# Fitting a minibinder to a DUF302 protein

The surface this binder covers is a patch of helix and neighbouring loop, where aromatic side chains sit among acidic ones. It belongs to a DUF302 domain-containing protein from unclassified Gammaproteobacteria, and the sequence used may be just one domain.

Target sequence: MHQYPHIFVIIFLSLFLSFHTHAHASGQNNNYEISSDKSLQDILEDIEFAMTEHNLRIVDRLHIGQAIKLRGNEDFPDYEVILYCNLTFAQKMLELDPELINTCPGRVTVRGKANSYIISAPLWPEQNTDIRLNELMHALNNQLIKIVDYAALEWSKPYEN

Starting binder, 70 residues: EEEEDFGRPFFEHFVKRARRSIAESDDSLEEALARFESGARKFRALAEKYNADPDFEDLFAYFREQVLGR

The two are predicted to dock like this:
């Protein structure tokens, strides 16, 4: 019985490492992420609907996981990238900072396996010296957050009552 | 001009998705109704998060019609 005290310490340290890693990753990655147990098809269609309603034109759809599976790795996870653009936002942002061409078009991504997906949107940095750029990126980020929230919205589970 | 936030187009799209998901399941009618009612509450909560104010009674009636045909 007395040999278990250092087991508790190891468990606490493990929890601390997990907790700190999660917190630091969230603070270091400017991504908005939500888990979803919906089907991949439902998630992608909901993203595309919400993008269209927010006037974000879908530029391309990249089926990276499917391509890898087709090479013979059938168990490879799903990796989907939906590229979007709003040319009005893009013009204003590029006029203020030409280097933003390196991050345009933007993306929303879905990764995982059946009924266990993560929906993610890299957010635009809002702490620029030019306040006009911060306002544009804040407006776009608000749209992205709403898109991810809608795509993660599930209509029910039998035991959620 | 802020009515786009989870207004009628989003609500109708969400109902269409719920109908398809139920049709592809083995749910009984009672289970399907409970799932629609749960979905309507979740959609309302999402709308409220963004200060949208959909008419919940109209939303719920529309959900029930889509499930029950009434």
């Amino acid at each position: 019985m007395h040999q278990y005290p250092h087991i508790f310490v190891i468990i606490f340290l493990s929890l601390f490492l997990s907790f700190h890693t999660h917190a630091h990753a969230s603070g270091q990655n400017n991504n908005y992420e939500i888990s979803s147990d919906k089907s991949l098809q439902d998630i992608l269609e909901d993203i595309e609907f919400a993008m269209t309603e927010h006037n974000l034109r879908i530029v391309d759809r990249l089926h990276i996981g499917q391509a890898i599976k087709l090479r013979g790795n059938e168990d490879f996870p799903d990796y989907e990238v939906i590229l979007y653009c709003n040319l009005t936002f893009a013009q204003k942002m590029l006029e203020l900072d030409p280097e933003l061409i390196n991050t345009c078009p933007g993306r929303v991504t879905v990764r995982g396996k059946a009924n266990s997906y993560i929906i993610s949107a890299p957010l635009w940095p809002e702490q620029n010296t030019d306040i006009r750029l911060n306002e544009l990126m804040h407006a776009l980020n608000n749209q992205l957050i709403k898109i991810v929230d809608y795509a993660a919205l599930e209509w029910s589970k039998p035991y959620e009552n | 001009e802020e009515e786009e936030d989870f207004g009628r187009p989003f609500f109708e799209h969400f109902v269409k998705r719920a109908r398809r998901s139920i049709a592809e399941s083995d749910d009984s009618l009672e289970e399907a109704l409970a799932r629609f009612e749960s979905g309507a509450r979740k959609f309302r909560a999402l709308a409220e998060k963004y200060n949208a104010d959909p008419d919940f009674e109209d939303l719920f009636a529309y959900f029930r019609e889509q499930v029950l045909g009434r």

In the starting model, the binder's first helix lies against the target's F49 and Y150, with acidic D42, E45 and D46 alongside. Its second helix meets the target's K146, D149 and L153. Each mutant is made from the best design so far and compared with it. All structures and outcomes here are computed predictions, untested by experiment.

## 1. F6I

Here is the binder carrying F6I, which is predicted to bind less well than the starting design. F6 sits in the loop before the first helix and rests on the target's K146 and Y150. Isoleucine keeps no lasting contact, probably because it lacks the ring's reach and flat face.

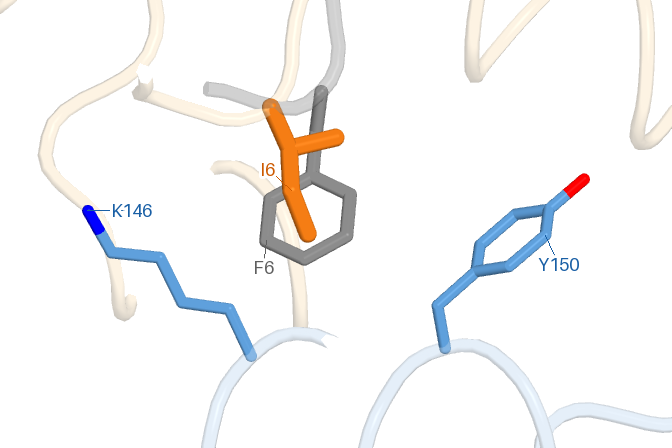
F6I beside the target's K146 and Y150, with the old side chain gray, the new one orange and target residues blue. Throughout, dashed lines are the polar contacts of just the one model drawn; some don't hold up in repeat predictions, and the text doesn't count them.

## 2. F36W

The F36W mutant's predicted binding parallels that of the starting design. In the second helix, F36 only grazes the target's W155, and tryptophan makes no consistent contact. The binder's R17 picks up packing on W155, to no clear benefit, and the edit is dropped.

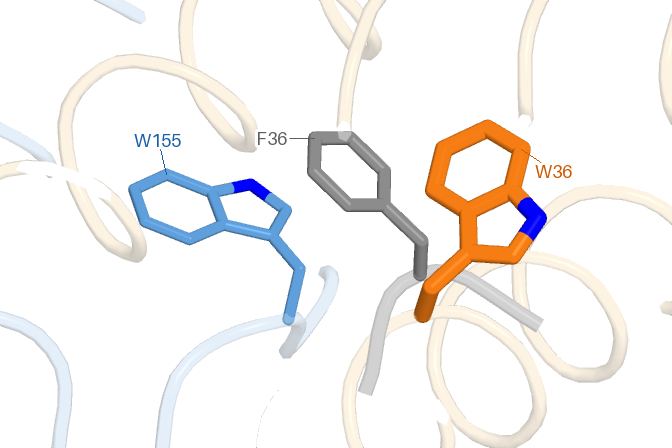
F36W near the target's W155.

## 3. H13F and A32M

Given H13F and A32M, the mutant is expected to fall far short of the starting design. Phenylalanine at 13, in the first helix, still lies against the target's F49 and Y150, but loses histidine's hydrogen bond to Y150 and its packing on D46. Position 32, in the second helix, has no stable target contact either way. The lost polar contact is a plausible cause, though neither edit is tried alone.

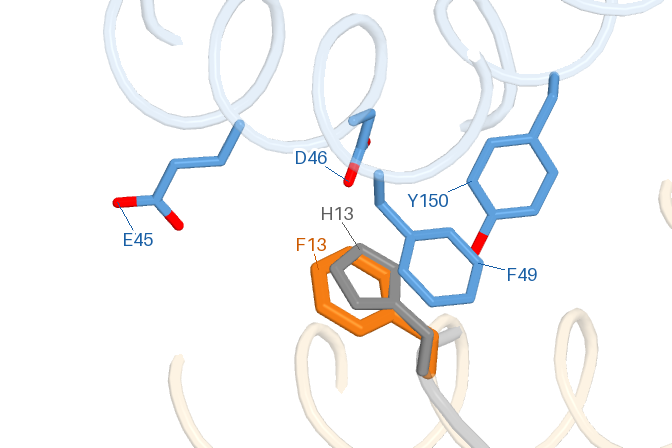
H13F among the target's E45, D46, F49 and Y150.

## 4. R17L

Honestly, R17L looks like a step backward in predicted binding. From the first helix, R17 forms salt bridges with the target's D42, E45 and D46 and hydrogen-bonds to the D42 backbone. Leucine packs on D42, E45 and W155, but has no charge to offer, which likely matters beside this acidic cluster.

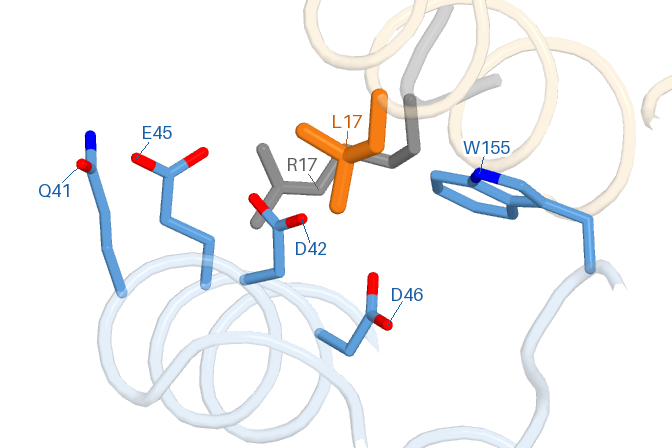
R17L with the target's Q41, D42, E45, D46 and W155.

## 5. F14P and S38I

Together, F14P and S38I are predicted to be highly detrimental to binding. F14 packs on the target's Y150, L153 and W155 and makes a backbone hydrogen bond to Y150, while S38, in the second helix, just brushes the target's S156. The mutant has no reliable bound position. Proline could well disrupt the first helix, but its effect can't be separated from the isoleucine's.

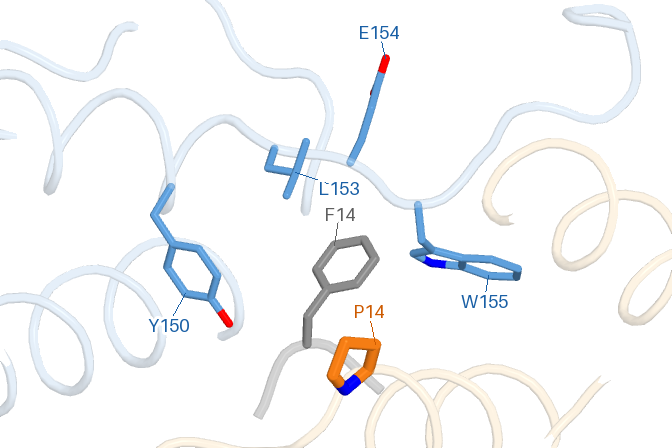
F14P near the target's Y150, L153, E154 and W155, with the mutant laid onto the earlier design's pose.

## 6. Y50M

With Y50M, the binder is predicted to underperform the starting design badly. Y50, in the second helix, lies against the target's K146 and D149 and hydrogen-bonds to D149. With methionine, the model can't place the binder confidently, suggesting that the ring, its hydroxyl or both help anchor it.

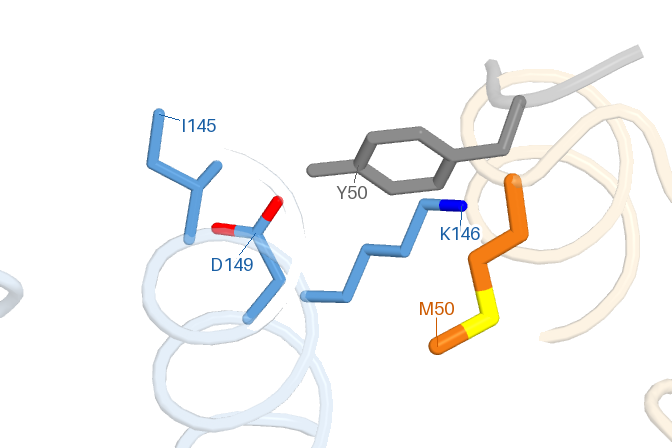
Y50M near the target's I145, K146 and D149.

## 7. A18L

The A18L mutant's modelled binding outperforms that of the starting design. Alanine at this first-helix position already touches the target's W155. Leucine keeps that contact, and the binder's R17 now packs there too. The larger nonpolar side chain probably covers the tryptophan ring more fully. A18L is carried forward.

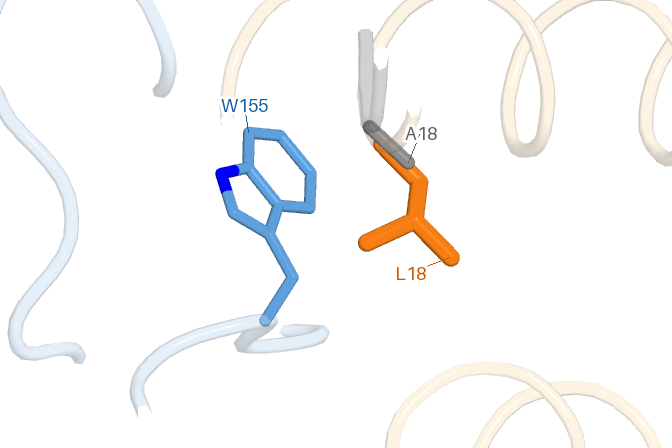
A18L against the target's W155.

## 8. F14Q and G39L

Given F14Q and G39L, the mutant is expected to surpass the best design so far. Glutamine at 14 still packs on the target's Y150 and L153, and hydrogen-bonds to D46, Y150 and W155. In the second helix, leucine reaches the target's W155 where glycine had no regular contact. The binder's H13 also switches its hydrogen bond from the target's Y150 to D46.

An amide seems to suit this partly polar spot, and leucine adds nonpolar cover, but the credit can't be divided. Both edits join A18L.

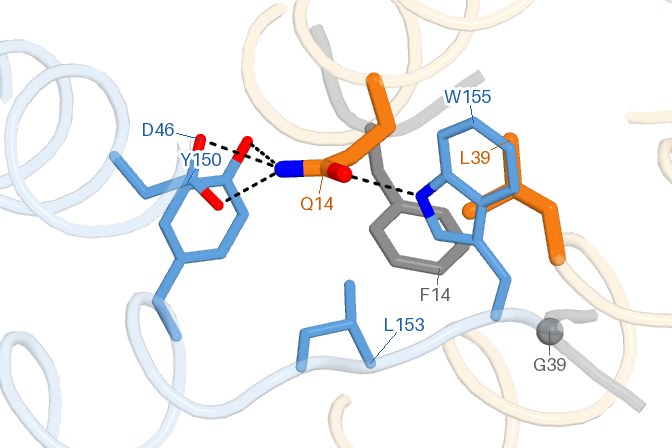
F14Q and G39L with the target's D46, Y150, L153 and W155.

## 9. Y50K

Frankly, Y50K looks like a big step backward in the prediction. Lysine might pair with the target's D149 on paper, but it keeps none of tyrosine's contacts. The binder shifts, gaining contacts at the target's W155 while its F6 leaves the target's K146. A flexible, charged chain apparently can't stand in for the ring.

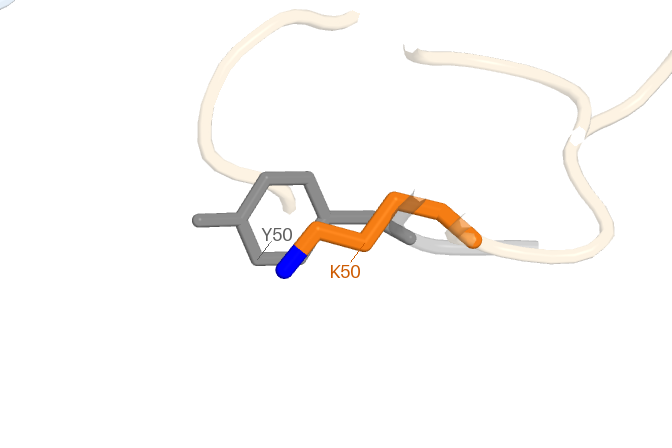
Y50K, with the old binder laid onto the new pose and no target residue close enough to draw.

## 10. Y50L

Relative to the best design so far, Y50L is likely very damaging to binding. Leucine still touches the target's K146 but loses both the packing and the hydrogen bond at D149, and the binder's D5 and F6 stop packing on K146. Like methionine and lysine, it lacks tyrosine's ring and hydroxyl, which may explain their shared outcome.

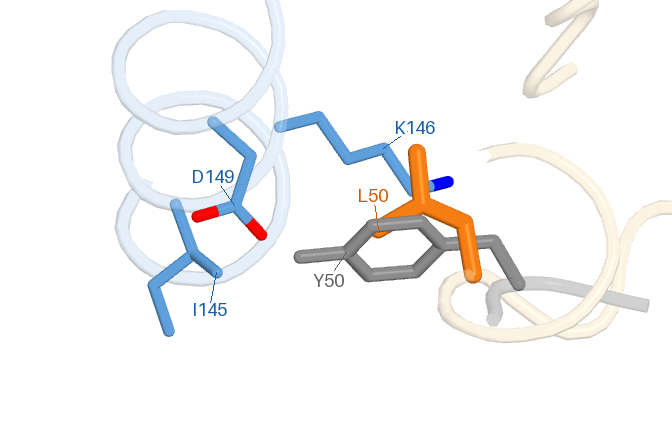
Y50L beside the target's I145, K146 and D149.

## 11. F43W

Next is the binder carrying F43W, which is predicted to bind far less well than the best design so far. F43, in the second helix, skims the target's L153, whereas tryptophan packs on both L153 and Y150. Meanwhile the binder's K42 loses its hydrogen bond to the target's E154 backbone. Crowding is possible, but the contacts don't readily explain so large a drop.

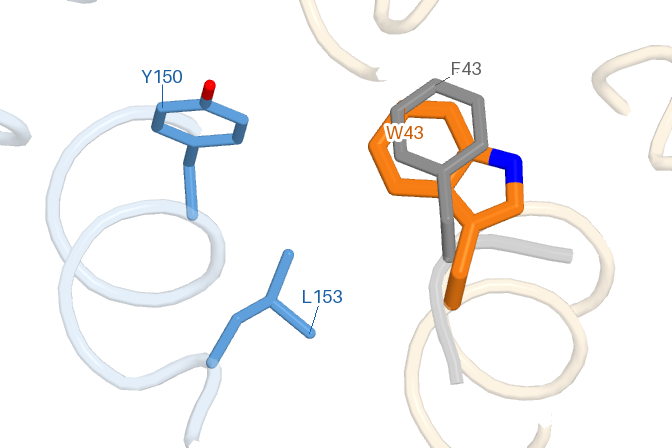
F43W beside the target's Y150 and L153.

## 12. R35K

The R35K mutant's computed binding beats that of the best design so far. Arginine at this second-helix position now rests on the target's P158. Lysine reaches both P158 and W155, and the binder's Y50 gains packing on the target's I145. The charge is unchanged, so the slimmer side chain may simply fit this loop better. R35K is carried forward.

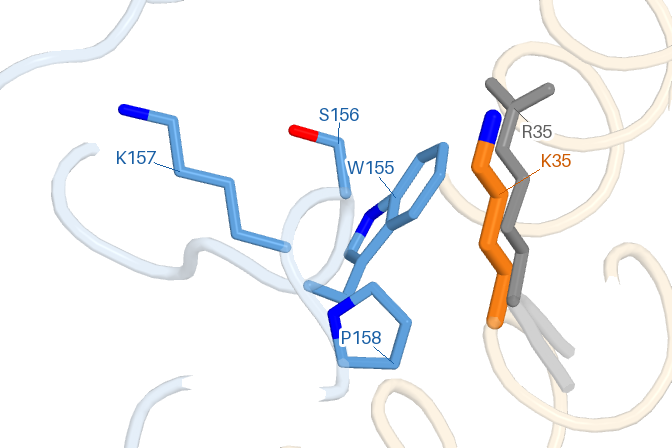
R35K along the target's W155, S156, K157 and P158.

## 13. F10L and S38N

Given F10L and S38N, the mutant is expected to fall well short of the best design so far. F10, in the first helix, packs on the target's F49, A50, E53, H54 and Y150, and leucine keeps all but H54. Asparagine at 38 retains serine's contacts with the target's W155 and P158 and adds hydrogen bonds to the K157 and Y159 backbone.

Elsewhere, the binder's D5, Q14 and R17 lose hydrogen bonds. A looser first helix may outweigh the gains, though neither edit can be blamed alone.

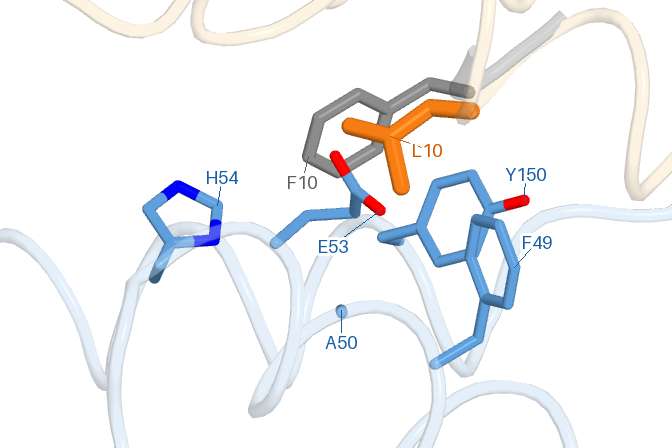
F10L among the target's F49, A50, E53, H54 and Y150.

## 14. D5R

Honestly, D5R looks like a wash for predicted binding. D5, in the loop before the first helix, makes a salt bridge with the target's K146 and a hydrogen bond to H54. Arginine keeps neither, so those contacts appear dispensable. D5 stays.

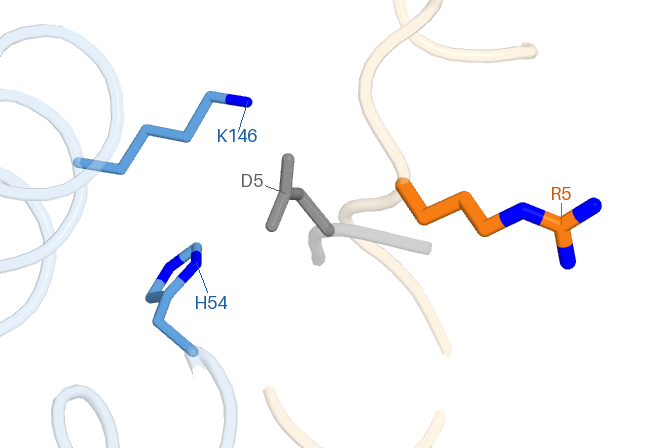
D5R near the target's H54 and K146.

## 15. F10I

Relative to the best design so far, F10I is likely to harm binding severely. Phenylalanine spans the target from F49 to H54 and across to Y150, but with isoleucine the model finds no convincing placement. A shorter, branched side chain probably can't fill the same space.

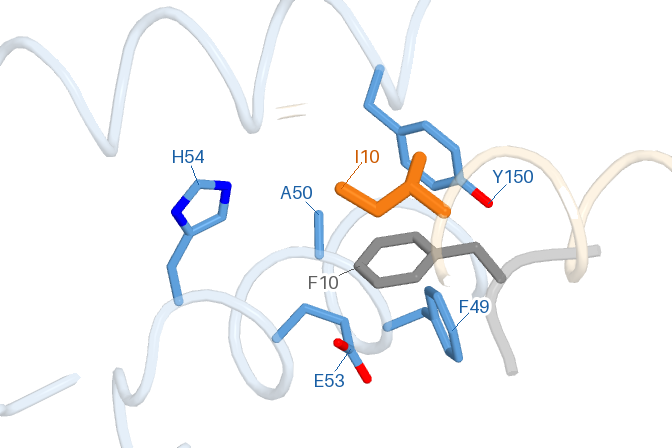
F10I near the target's F49, A50, E53, H54 and Y150.

## 16. F10S

With F10S, the binder is predicted to underperform the best design so far by a wide margin. Serine keeps the packing and backbone hydrogen bond at the target's Y150 but loses F49, A50, E53 and H54. Along with the leucine and isoleucine mutants, this suggests the site needs a broad aromatic side chain.

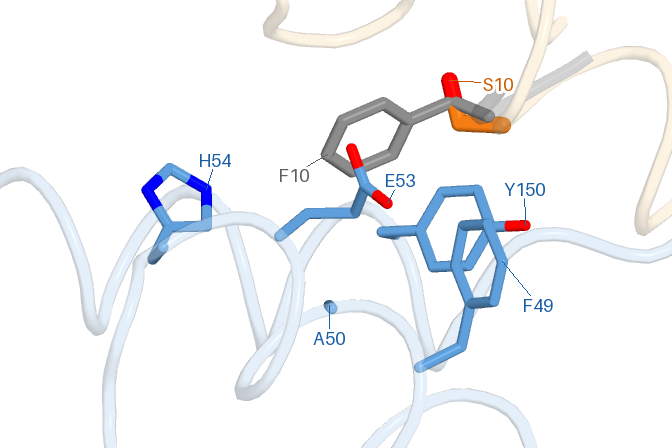
F10S with the target's F49, A50, E53, H54 and Y150.

## What this target wants

The best design overall is mutant 12, carrying F14Q, A18L, R35K and G39L. It is predicted to bind far better than the start, with a confidently modelled interface.

Final binder: EEEEDFGRPFFEHQVKRLRRSIAESDDSLEEALAKFESLARKFRALAEKYNADPDFEDLFAYFREQVLGR

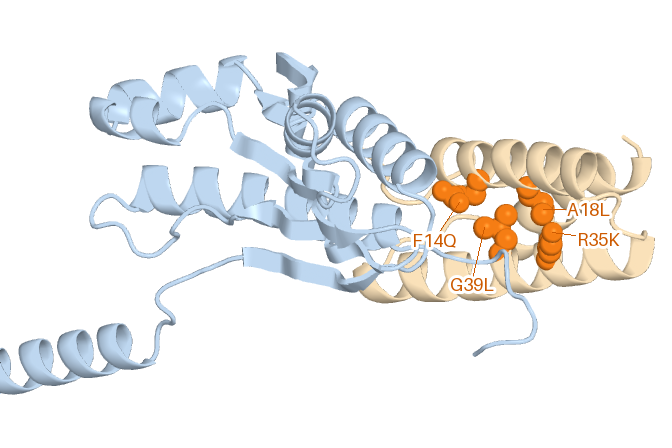
The final complex, with the target pale blue, the binder pale orange and the side chains that differ from the start as orange spheres.

The predictions favor aromatic anchors on the binder: F10 against the target's F49 and Y150, Y50 against its K146 and D149, and F6 against its K146 and Y150. Facing the target's acidic cluster, they favor positively charged R17 and hydrogen-bonding H13 and Q14, though the evidence for the latter two comes from paired edits.

Every modelled improvement involves the target's W155. The favored design surrounds it with the binder's L18, L39 and the hydrocarbon stem of K35, while Q14 supplies a hydrogen bond.

The predictions argue against swapping the anchors for non-aromatic residues, removing the charge at binder position 17, enlarging 43 to tryptophan and, more tentatively, putting proline at 14. The edits tried at binder positions 5 and 36 make little difference. Extra contacts alone are no guarantee of better predicted binding, so always check what the rest of the interface gives up.